# Nanobody variants against an HPt domain-containing protein

The target is an HPt domain-containing protein from Agreia.

Target sequence: MSRLLDEDALHDLLTSVGRDEGARSRFARDFVSLWETRVRRLTNALDRRDAEETHVVLLSIRSSSRMIGAQVIEATASLMHSSLERQDFEGCARHLSRLEQVGQETCVELDVRFGLTSTA

Starting nanobody, numbered sequentially along the chain: EVQLVESGGGLVQAGGSLRLSCAASGFTFWIHRMDWYRQAPGKQRVVVASILLEGFTAYSNSVKGRFTISRDNAKNTVYLQMNSLKPEDTAVYYCAALRTYSHSLQPDYWGQGTQVTVSS

The predicted pose of the binder on its target:
């Protein structure tokens, strides 16, 4: 079983939105395709100490990761969000490299699990 | 000139093992994600295994537990150890390299492929 993806949560959540195999693959494709943009927005917001933008991006990451069962991403983003609520930007930023690492690993698992990389 | 050259394919009986190699040249191998794809007759090419530059691996459900991807950065080579082979593993196997880690849905480079045939 993957430690990065909660298989039961992923199955239950996607089943509740429909039985369409395309919908499940579309959720995964959207998560993977948006990941780099979300990390870039977060990094830029932290560099500028922009609390409002940091909050918006962290909420987006937490919501999307919860929906697909990306439990390590969700937990890491939650720790960052808690730091932001205390106005601790340095504490928030200390998690960024971990978030990038688990995000990359999770996206590779989604790619291979759902066959998201392009066929020629 | 970029080259990915697969070798090690052949005919093997069900339950057998085979080890594929992919020799890479003409690009900076160690910073690339490396994938193995396969294309069965009449089917689309699909990813079966992936390895990141730092060694993280992911597998499709159809091969997890039977196949092992590995890399040797000193030799610019990626491997696919295939155990407990089944007739449905019959396919042309392709090595592929991807530069970007979180948003790339298309490999940058492809090998020419090596045939694996698993008889009953």
């Amino acid at each position: 079983m993957s430690r990065l993806l909660d298989e039961d949560a992923l199955h239950d959540l996607l089943t509740s939105v429909g039985r369409d195999e395309g919908a499940r693959s579309r959720f995964a494709r959207d998560f993977v395709s948006l990941w780099e943009t979300r990390v870039r927005r977060l990094t830029n917001a932290l560099d500028r100490r922009d609390a409002e933008e940091t909050h918006v991006v962290l909420l987006s990451i937490r919501s999307s990761s919860r929906m697909i069962g990306a439990q390590v991403i969700e937990a890491t983003a939650s720790l960052m969000h808690s730091s932001l609520e205390r106005q601790d930007f340095e504490g928030c930023a200390r998690h960024l490299s971990r978030l990038e690492q688990v995000g990359q690993e999770t996206c590779v698992e989604l790619d291979v699990r759902f066959g998201l990389t392009s066929t020629a | 000139e970029v080259q990915l050259v697969e070798s090690g394919g052949g005919l093997v009986q069900a339950g057998g093992s085979l080890r594929l190699s992919c020799a890479a040249s003409g690009f900076t191998f160690w910073i690339h994600r490396m994938d193995w794809y396969r294309q069965a007759p009449g089917k689309q090419r699909v990813v079966v295994a992936s390895i990141l530059l730092e060694g993280f691996t992911a597998y499709s459900n159809s091969v997890k537990g039977r196949f092992t991807i590995s890399r040797d950065n000193a030799k610019n080579t990626v491997y696919l150890q295939m155990n407990s082979l089944k007739p449905e593993d019959t396919a042309v196997y392709y090595c592929a390299a991807l530069r970007t880690y979180s948003h790339s849905l298309q490999p940058d480079y492809w090998g020419q492929g090596t045939q694996v045939t698993v008889s009953s």

Every structure and binding outcome here is a prediction drawn from a modeled interface, and none has been measured.

## Step 1: L52I

L52I, in the binder's CDR2 loop, comes out behind the starting design in the prediction. Leu52 rests against Gln104, Glu105 and Val108 on a target helix, whereas the isoleucine variant cannot be placed reliably. Isoleucine is also hydrophobic but branches closer to the backbone, which suggests that shape matters here. The start remains the running best.

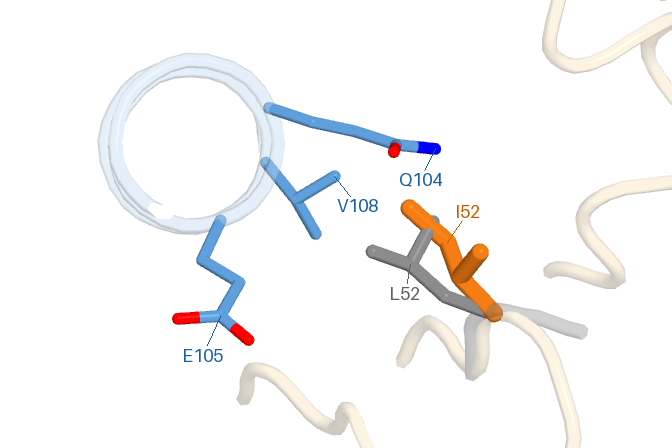
L52I is laid onto the earlier pose, with the old side chain gray, the new one orange, and target Gln104, Glu105 and Val108 blue. Here and below, any dashes link polar atoms that lie close in one sampled model; the description keeps to bonds found in a majority of the models.

## Step 2: L105N

In CDR3, L105N is predicted to be deleterious and is dropped. Binder Leu105 lies against target Arg29, and with asparagine the model finds no dependable binding position. Arginine has a hydrocarbon stem that leucine can lean on, and a small polar amide may be a poorer partner for it.

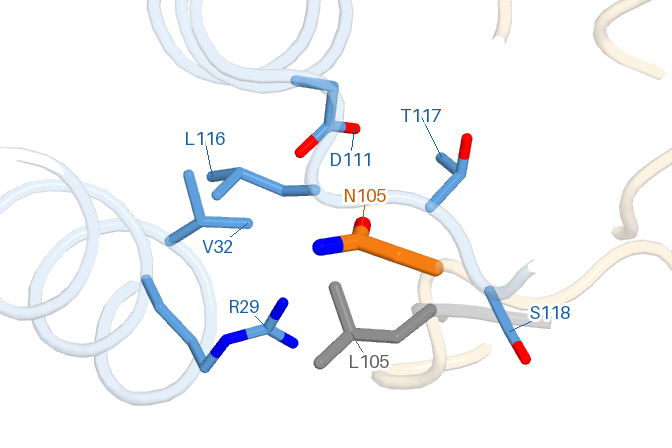
L105N is overlaid on the earlier pose near target Arg29, Val32, Asp111, Leu116, Thr117 and Ser118.

## Step 3: L105Q

L105Q also falls behind the running best in the prediction. Glutamine reaches farther than asparagine, but the complex is too uncertain to show whether it replaces leucine's contact with target Arg29. Since extra length does not rescue the amide, lost hydrophobic character is the likelier explanation.

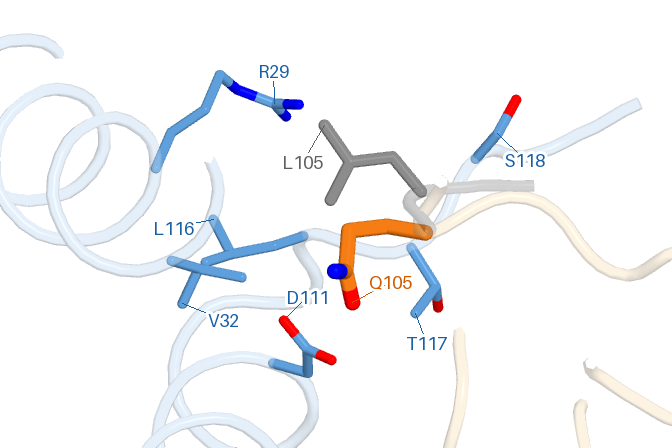
L105Q is shown on the earlier pose with target Arg29, Val32, Asp111, Leu116, Thr117 and Ser118.

## Step 4: L98T and H103A

Together, the CDR3 changes L98T and H103A are predicted to be deleterious, and neither is kept. Binder Leu98 has no consistent target contact, while His103 touches and hydrogen-bonds to target Glu36. Alanine cannot make that side-chain bond, and threonine might alter the base of the loop. The variant has no trustworthy pose, and the two effects cannot be separated.

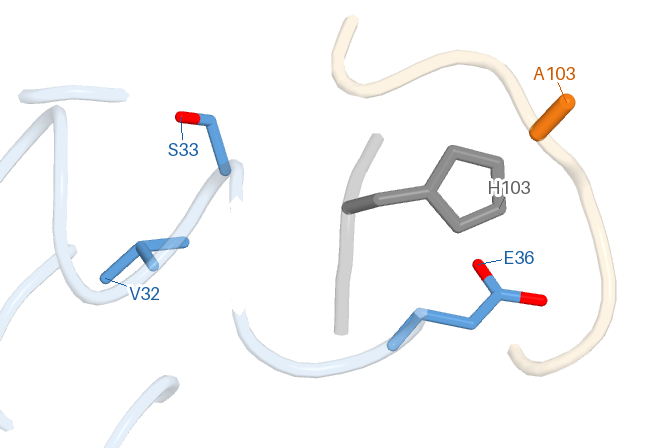
H103A is laid onto the earlier pose beside target Val32, Ser33 and Glu36.

## Step 5: A58H

The prediction puts A58H, in CDR2, behind the running best. Binder Ala58 tucks against target Val108, Glu109 and Val112, where a methyl group lets the surfaces approach closely. A larger, polar imidazole ring may crowd this patch, although the variant's placement is too doubtful to confirm a clash.

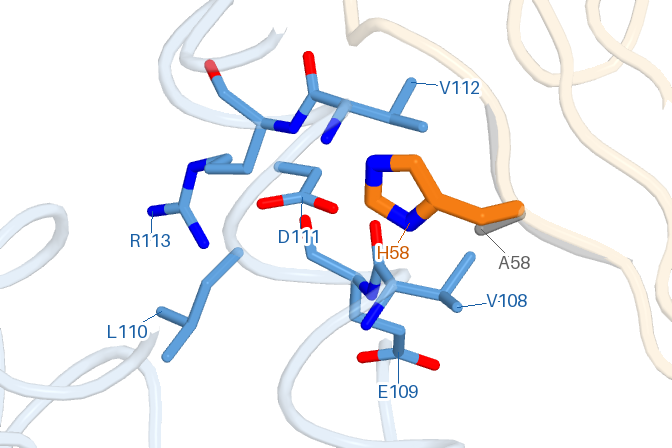
A58H is overlaid on the earlier pose along target residues Val108 through Arg113.

## Step 6: L105E

L105E is predicted to be deleterious, so leucine stays in CDR3. Glutamate could in principle turn the contact with target Arg29 into a salt bridge, but no reliable complex emerges. As with the amides, a polar group seems to suit this position less well. A nearby opposite charge does not guarantee a gain.

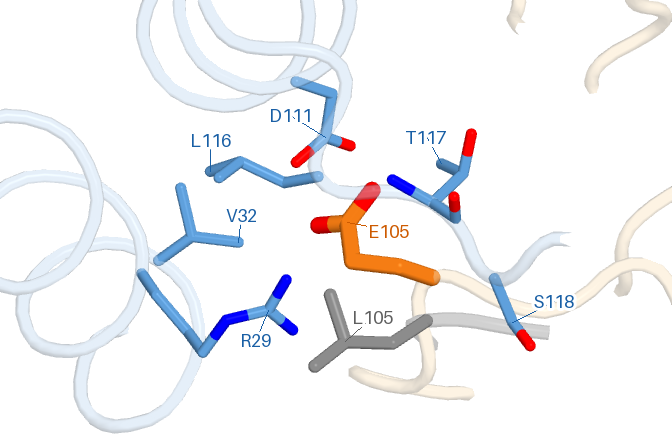
L105E appears on the earlier pose with target Arg29, Val32, Asp111, Leu116, Thr117 and Ser118.

## Step 7: A58F

With A58F, the design comes out behind in the prediction, and alanine is retained. The fit of binder Ala58 against target Val108, Glu109 and Val112 gives way to an uncertain pose. Phenylalanine should suit the valines chemically, so its result and histidine's together point to limited room.

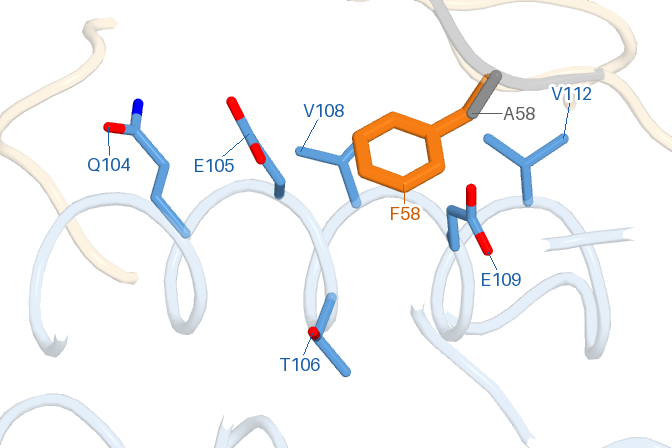
A58F is laid onto the earlier pose near target Gln104, Glu105, Thr106, Val108, Glu109 and Val112.

## Step 8: R33N and H103Y

Combining R33N in CDR1 with H103Y in CDR3 is predicted to be deleterious, and both are discarded. Binder Arg33 lies across target Val108 and forms a salt bridge with Asp111, which short, neutral asparagine cannot reproduce. Tyrosine may also disturb the hydrogen bond from binder His103 to target Glu36. The variant cannot be positioned with confidence, and either change could be responsible.

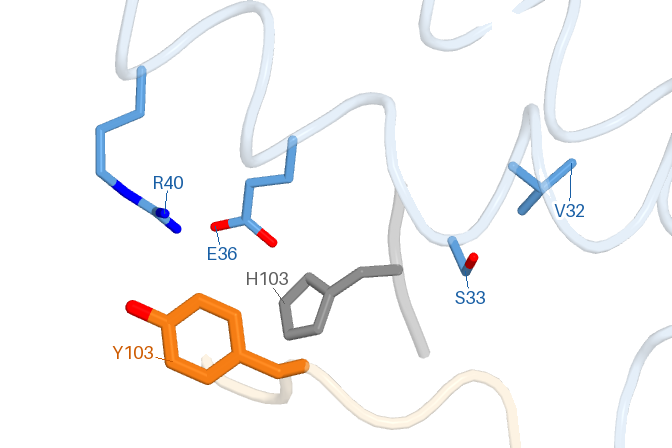
H103Y is overlaid on the earlier pose with target Val32, Ser33, Glu36 and Arg40.

## Step 9: S104E and L105T

The neighboring CDR3 changes S104E and L105T come out behind the running best in the prediction. Binder Ser104 has no lasting target contact, Leu105 meets target Arg29, and the new residues' contacts are unresolved. Threonine continues the pattern of polar replacements for leucine, but the added negative charge could matter as well.

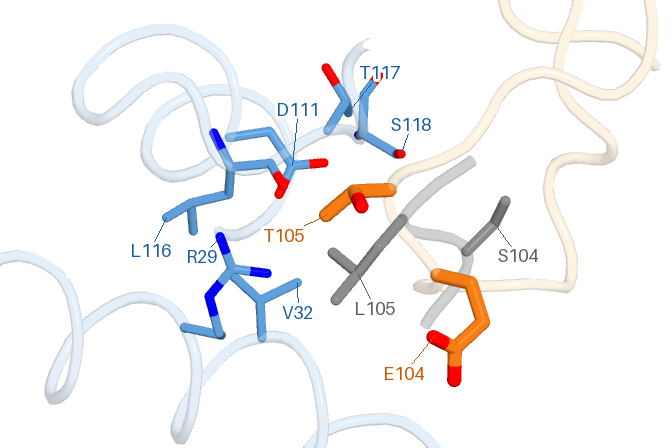
S104E and L105T are shown on the earlier pose near target Arg29, Val32, Asp111, Leu116, Thr117 and Ser118.

## Step 10: F56Y

F56Y, in CDR2, is predicted to be deleterious, leaving the start as the running best. Binder Phe56 sits against target Leu4, Glu105, Val108 and Glu109, while the tyrosine variant has no well-supported pose. Tyrosine adds only a hydroxyl, which may lack room or be costly to bury without a well-placed hydrogen-bond partner.

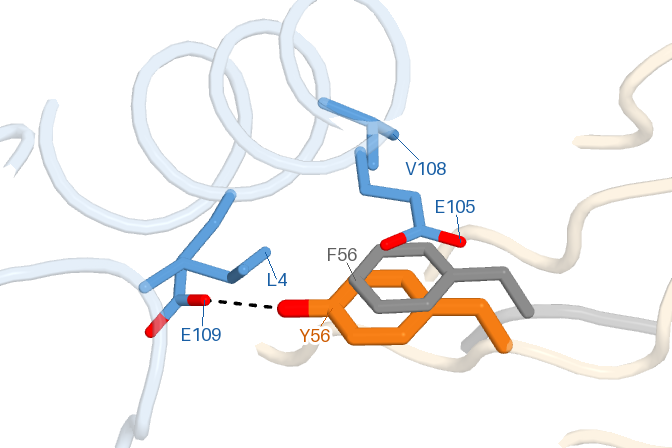
F56Y is shown with target Leu4, Glu105, Val108 and Glu109.

## Step 11: Q106G

Q106G, in CDR3, comes out ahead in the prediction and becomes the running best. Binder Gln106 only grazes target Ser118, and glycine likewise just brushes Thr117. Elsewhere, binder His103 shifts its packing from target Glu36 to Val32, binder Arg45 loses target Thr119, and binder Leu105 leaves target Arg29.

These contacts do not readily explain the gain, though glycine may let the loop adopt a more comfortable backbone shape. The Arg29 contact appears dispensable here, so its loss may not fully explain the earlier Leu105 results.

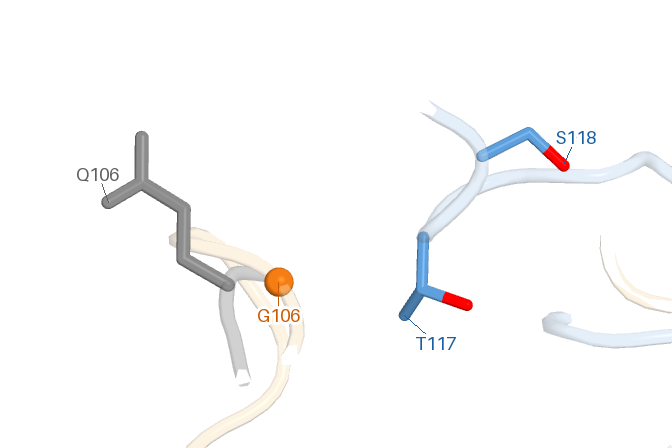
Q106G is shown beside target Thr117 and Ser118.

## Step 12: H103G

Added to Q106G, H103G is predicted to be beneficial and is carried forward. Binder His103 lies against target Val32 and Ser33. Gly103 instead uses its backbone to hydrogen-bond to target Asp111 and to the backbone of Ser118. Binder Tyr101 gains contact with target Gln104, and framework residues Tyr37 and Trp110 reach target Thr119, while binder Phe56 loses target Glu109. Removing the side chain probably lets the CDR3 main chain settle closer to the target.

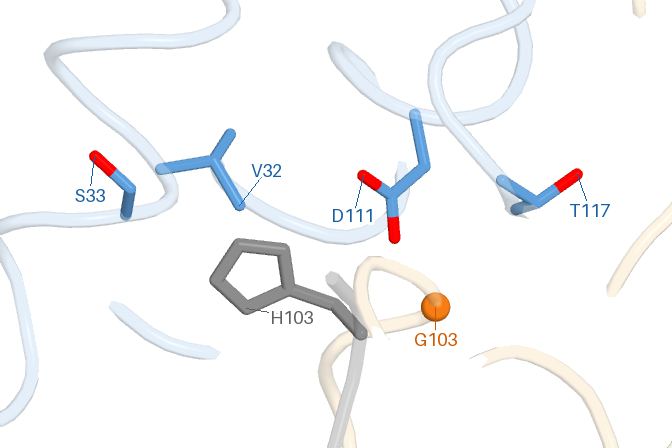
H103G is shown with target Val32, Ser33, Asp111 and Thr117.

## Step 13: F56V

F56V comes out far behind the running best in the prediction. Binder Phe56 now covers target Leu4 and Glu105, and the valine variant finds no convincing placement. Valine is hydrophobic but probably too short to span this patch. Together with F56Y, this suggests a preference for a large, nonpolar ring.

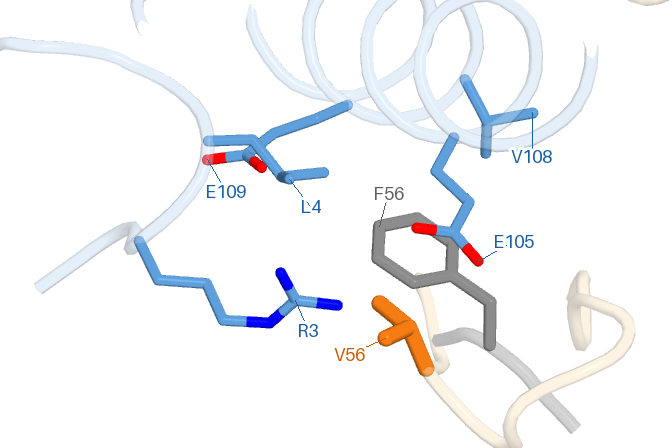
F56V is shown near target Arg3, Leu4, Glu105, Val108 and Glu109.

## Step 14: D35L and L105T

D35L in CDR1, paired with L105T in CDR3, is predicted to be strongly deleterious, and neither is kept. Binder Asp35 only skims target Thr117, as Leu105 does Ser118, and the variant's pose is unreliable. Such light contacts do not explain so large a drop. Either residue might help maintain the binder's own shape.

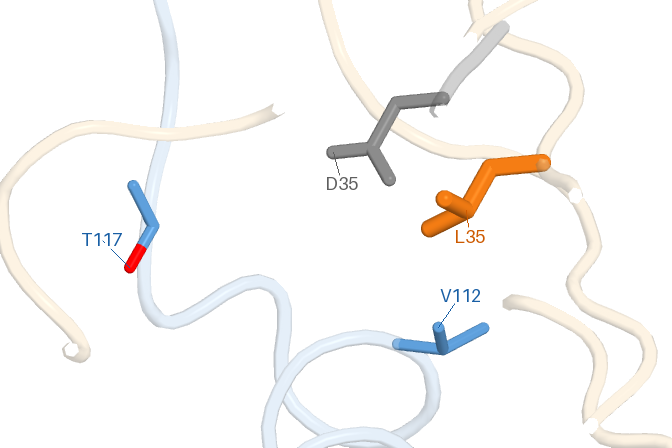
D35L is shown with target Val112 and Thr117.

## Step 15: Y101D

The prediction places Y101D, in CDR3, far behind the running best. Binder Tyr101 nestles against target Trp35, Gln104 and Cys107, and with aspartate the binding position is uncertain. A short, charged side chain would give up the ring's broad surface and resist leaving water, which plausibly accounts for the loss.

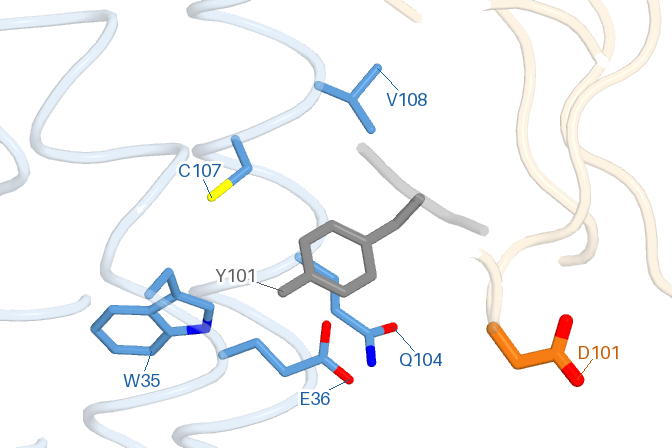
Y101D is laid onto the earlier pose among target Trp35, Glu36, Gln104, Cys107 and Val108.

## Step 16: E54N and S104I

E54N in CDR2 and S104I in CDR3 are together predicted to be beneficial, and both join the running best. Binder Glu54 has no regular target partner, whereas Asn54 hydrogen-bonds to target Glu105, as an amide can without like-charge repulsion. Binder Ser104 only brushes target Ser118, whereas Ile104 sets its hydrophobic side chain against target Arg29, Val32 and Leu116. Both gains make chemical sense, but neither change is tested alone.

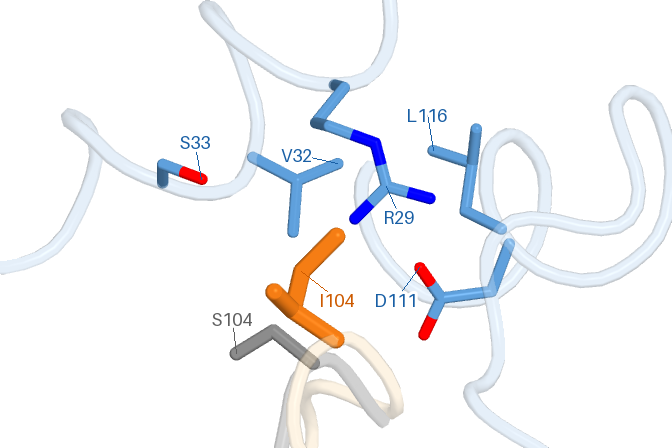
S104I is shown with target Arg29, Val32, Ser33, Asp111 and Leu116.

## Step 17: G103R

G103R comes out far behind in the prediction, so glycine stays. The backbone bonds from binder Gly103 to target Asp111 and Ser118 disappear, and arginine makes no persistent contact in return. Binder Arg33 loses its packing against target Asp111, Tyr37 its hydrogen bond to target Thr117, and Tyr101 its contact with target Trp35, although Phe56 gains target Val108. The bulky side chain seems to displace CDR3, with effects spreading across the interface.

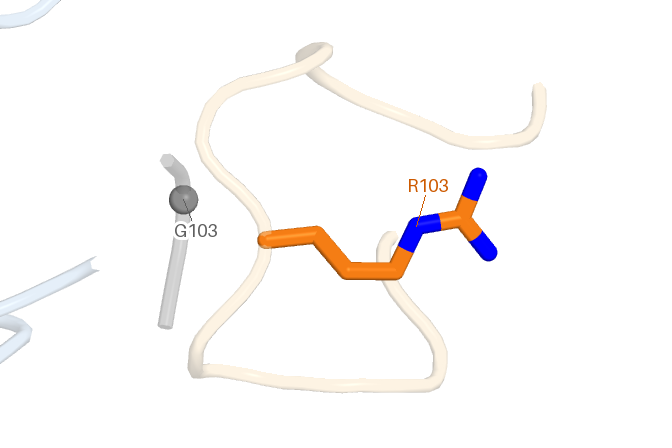
G103R is shown with the old binder laid onto the new pose and no target residue close enough to draw.

## Step 18: R33Y and G103S

R33Y with G103S is predicted to be strongly deleterious, and the running best stands. The variant yields no dependable complex. Tyrosine cannot supply the charge with which binder Arg33, lying against target Val108, pairs with Asp111. Even serine might hinder binder Gly103's backbone bonds to target Asp111 and Ser118. Each change's share of the loss is unknown.

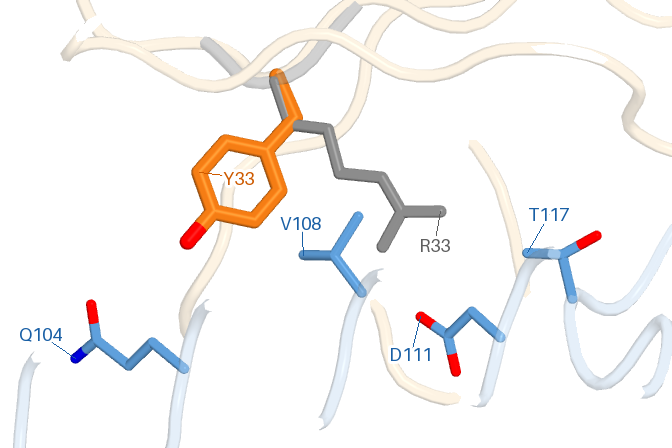
R33Y is overlaid on the earlier pose with target Gln104, Val108, Asp111 and Thr117.

## Step 19: L53N

L53N, in CDR2, comes out ahead in the prediction and is kept. Neither leucine nor asparagine consistently touches the target here. Binder Arg33 loses its packing against target Asp111 but retains the salt bridge, so the contacts do not explain the improvement. A polar residue may simply suit this part of the loop better.

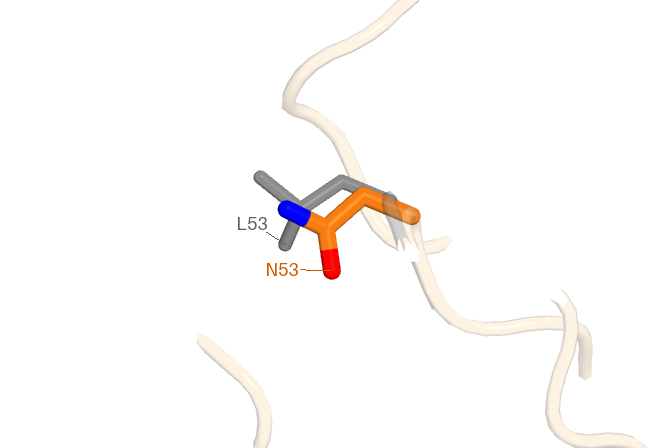
L53N is shown with no target residue near enough to draw.

## The overall best design

The design from step 19 is the best of the series. It carries L53N, E54N, H103G, S104I and Q106G, comes out far ahead of the start in the prediction, and has a confidently modeled interface.

Final sequence: EVQLVESGGGLVQAGGSLRLSCAASGFTFWIHRMDWYRQAPGKQRVVVASILNNGFTAYSNSVKGRFTISRDNAKNTVYLQMNSLKPEDTAVYYCAALRTYSGILGPDYWGQGTQVTVSS

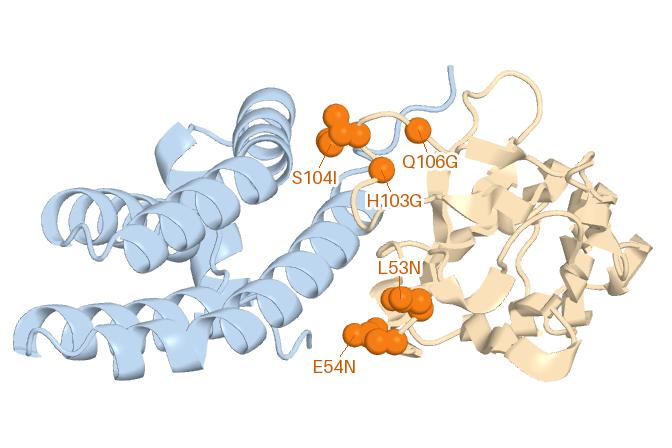
The whole final complex shows the target in pale blue and the binder in pale orange, with side chains that differ from the start as orange spheres.

## What this target wants from a binder

Along the target helix from Gln104 to Val112, the predictions favor closely fitted hydrophobic side chains. Binder Leu52 meets target Glu105 and Val108, Phe56 spans target Leu4 and Glu105, and small Ala58 fits against target Val108, Glu109 and Val112. Binder Val47 also meets target Val112, while aromatic Tyr101 covers target Trp35, Gln104 and Cys107. The helix's acids take complementary partners, with binder Arg33 forming a salt bridge to Asp111 and Asn54 hydrogen-bonding to Glu105.

In CDR3, the predictions favor glycine at 103 and 106, with the Gly103 backbone bonding to target Asp111 and Ser118. Hydrophobic binder Ile104, favored in combination with Asn54, rests on target Val32 and Leu116. The binder's framework holds the target's tail, with Tyr37 hydrogen-bonding to Thr117 and joining Arg45 and Trp110 against target Thr119. Away from the contacts, asparagine is favored over leucine at binder position 53.

On the binder, the predictions disfavor isoleucine at 52, tyrosine or valine at 56, bulky rings at 58, aspartate at 101, arginine at 103 and polar replacements for Leu105. Replacing Arg33 also looks unfavorable, though that evidence comes only from paired changes.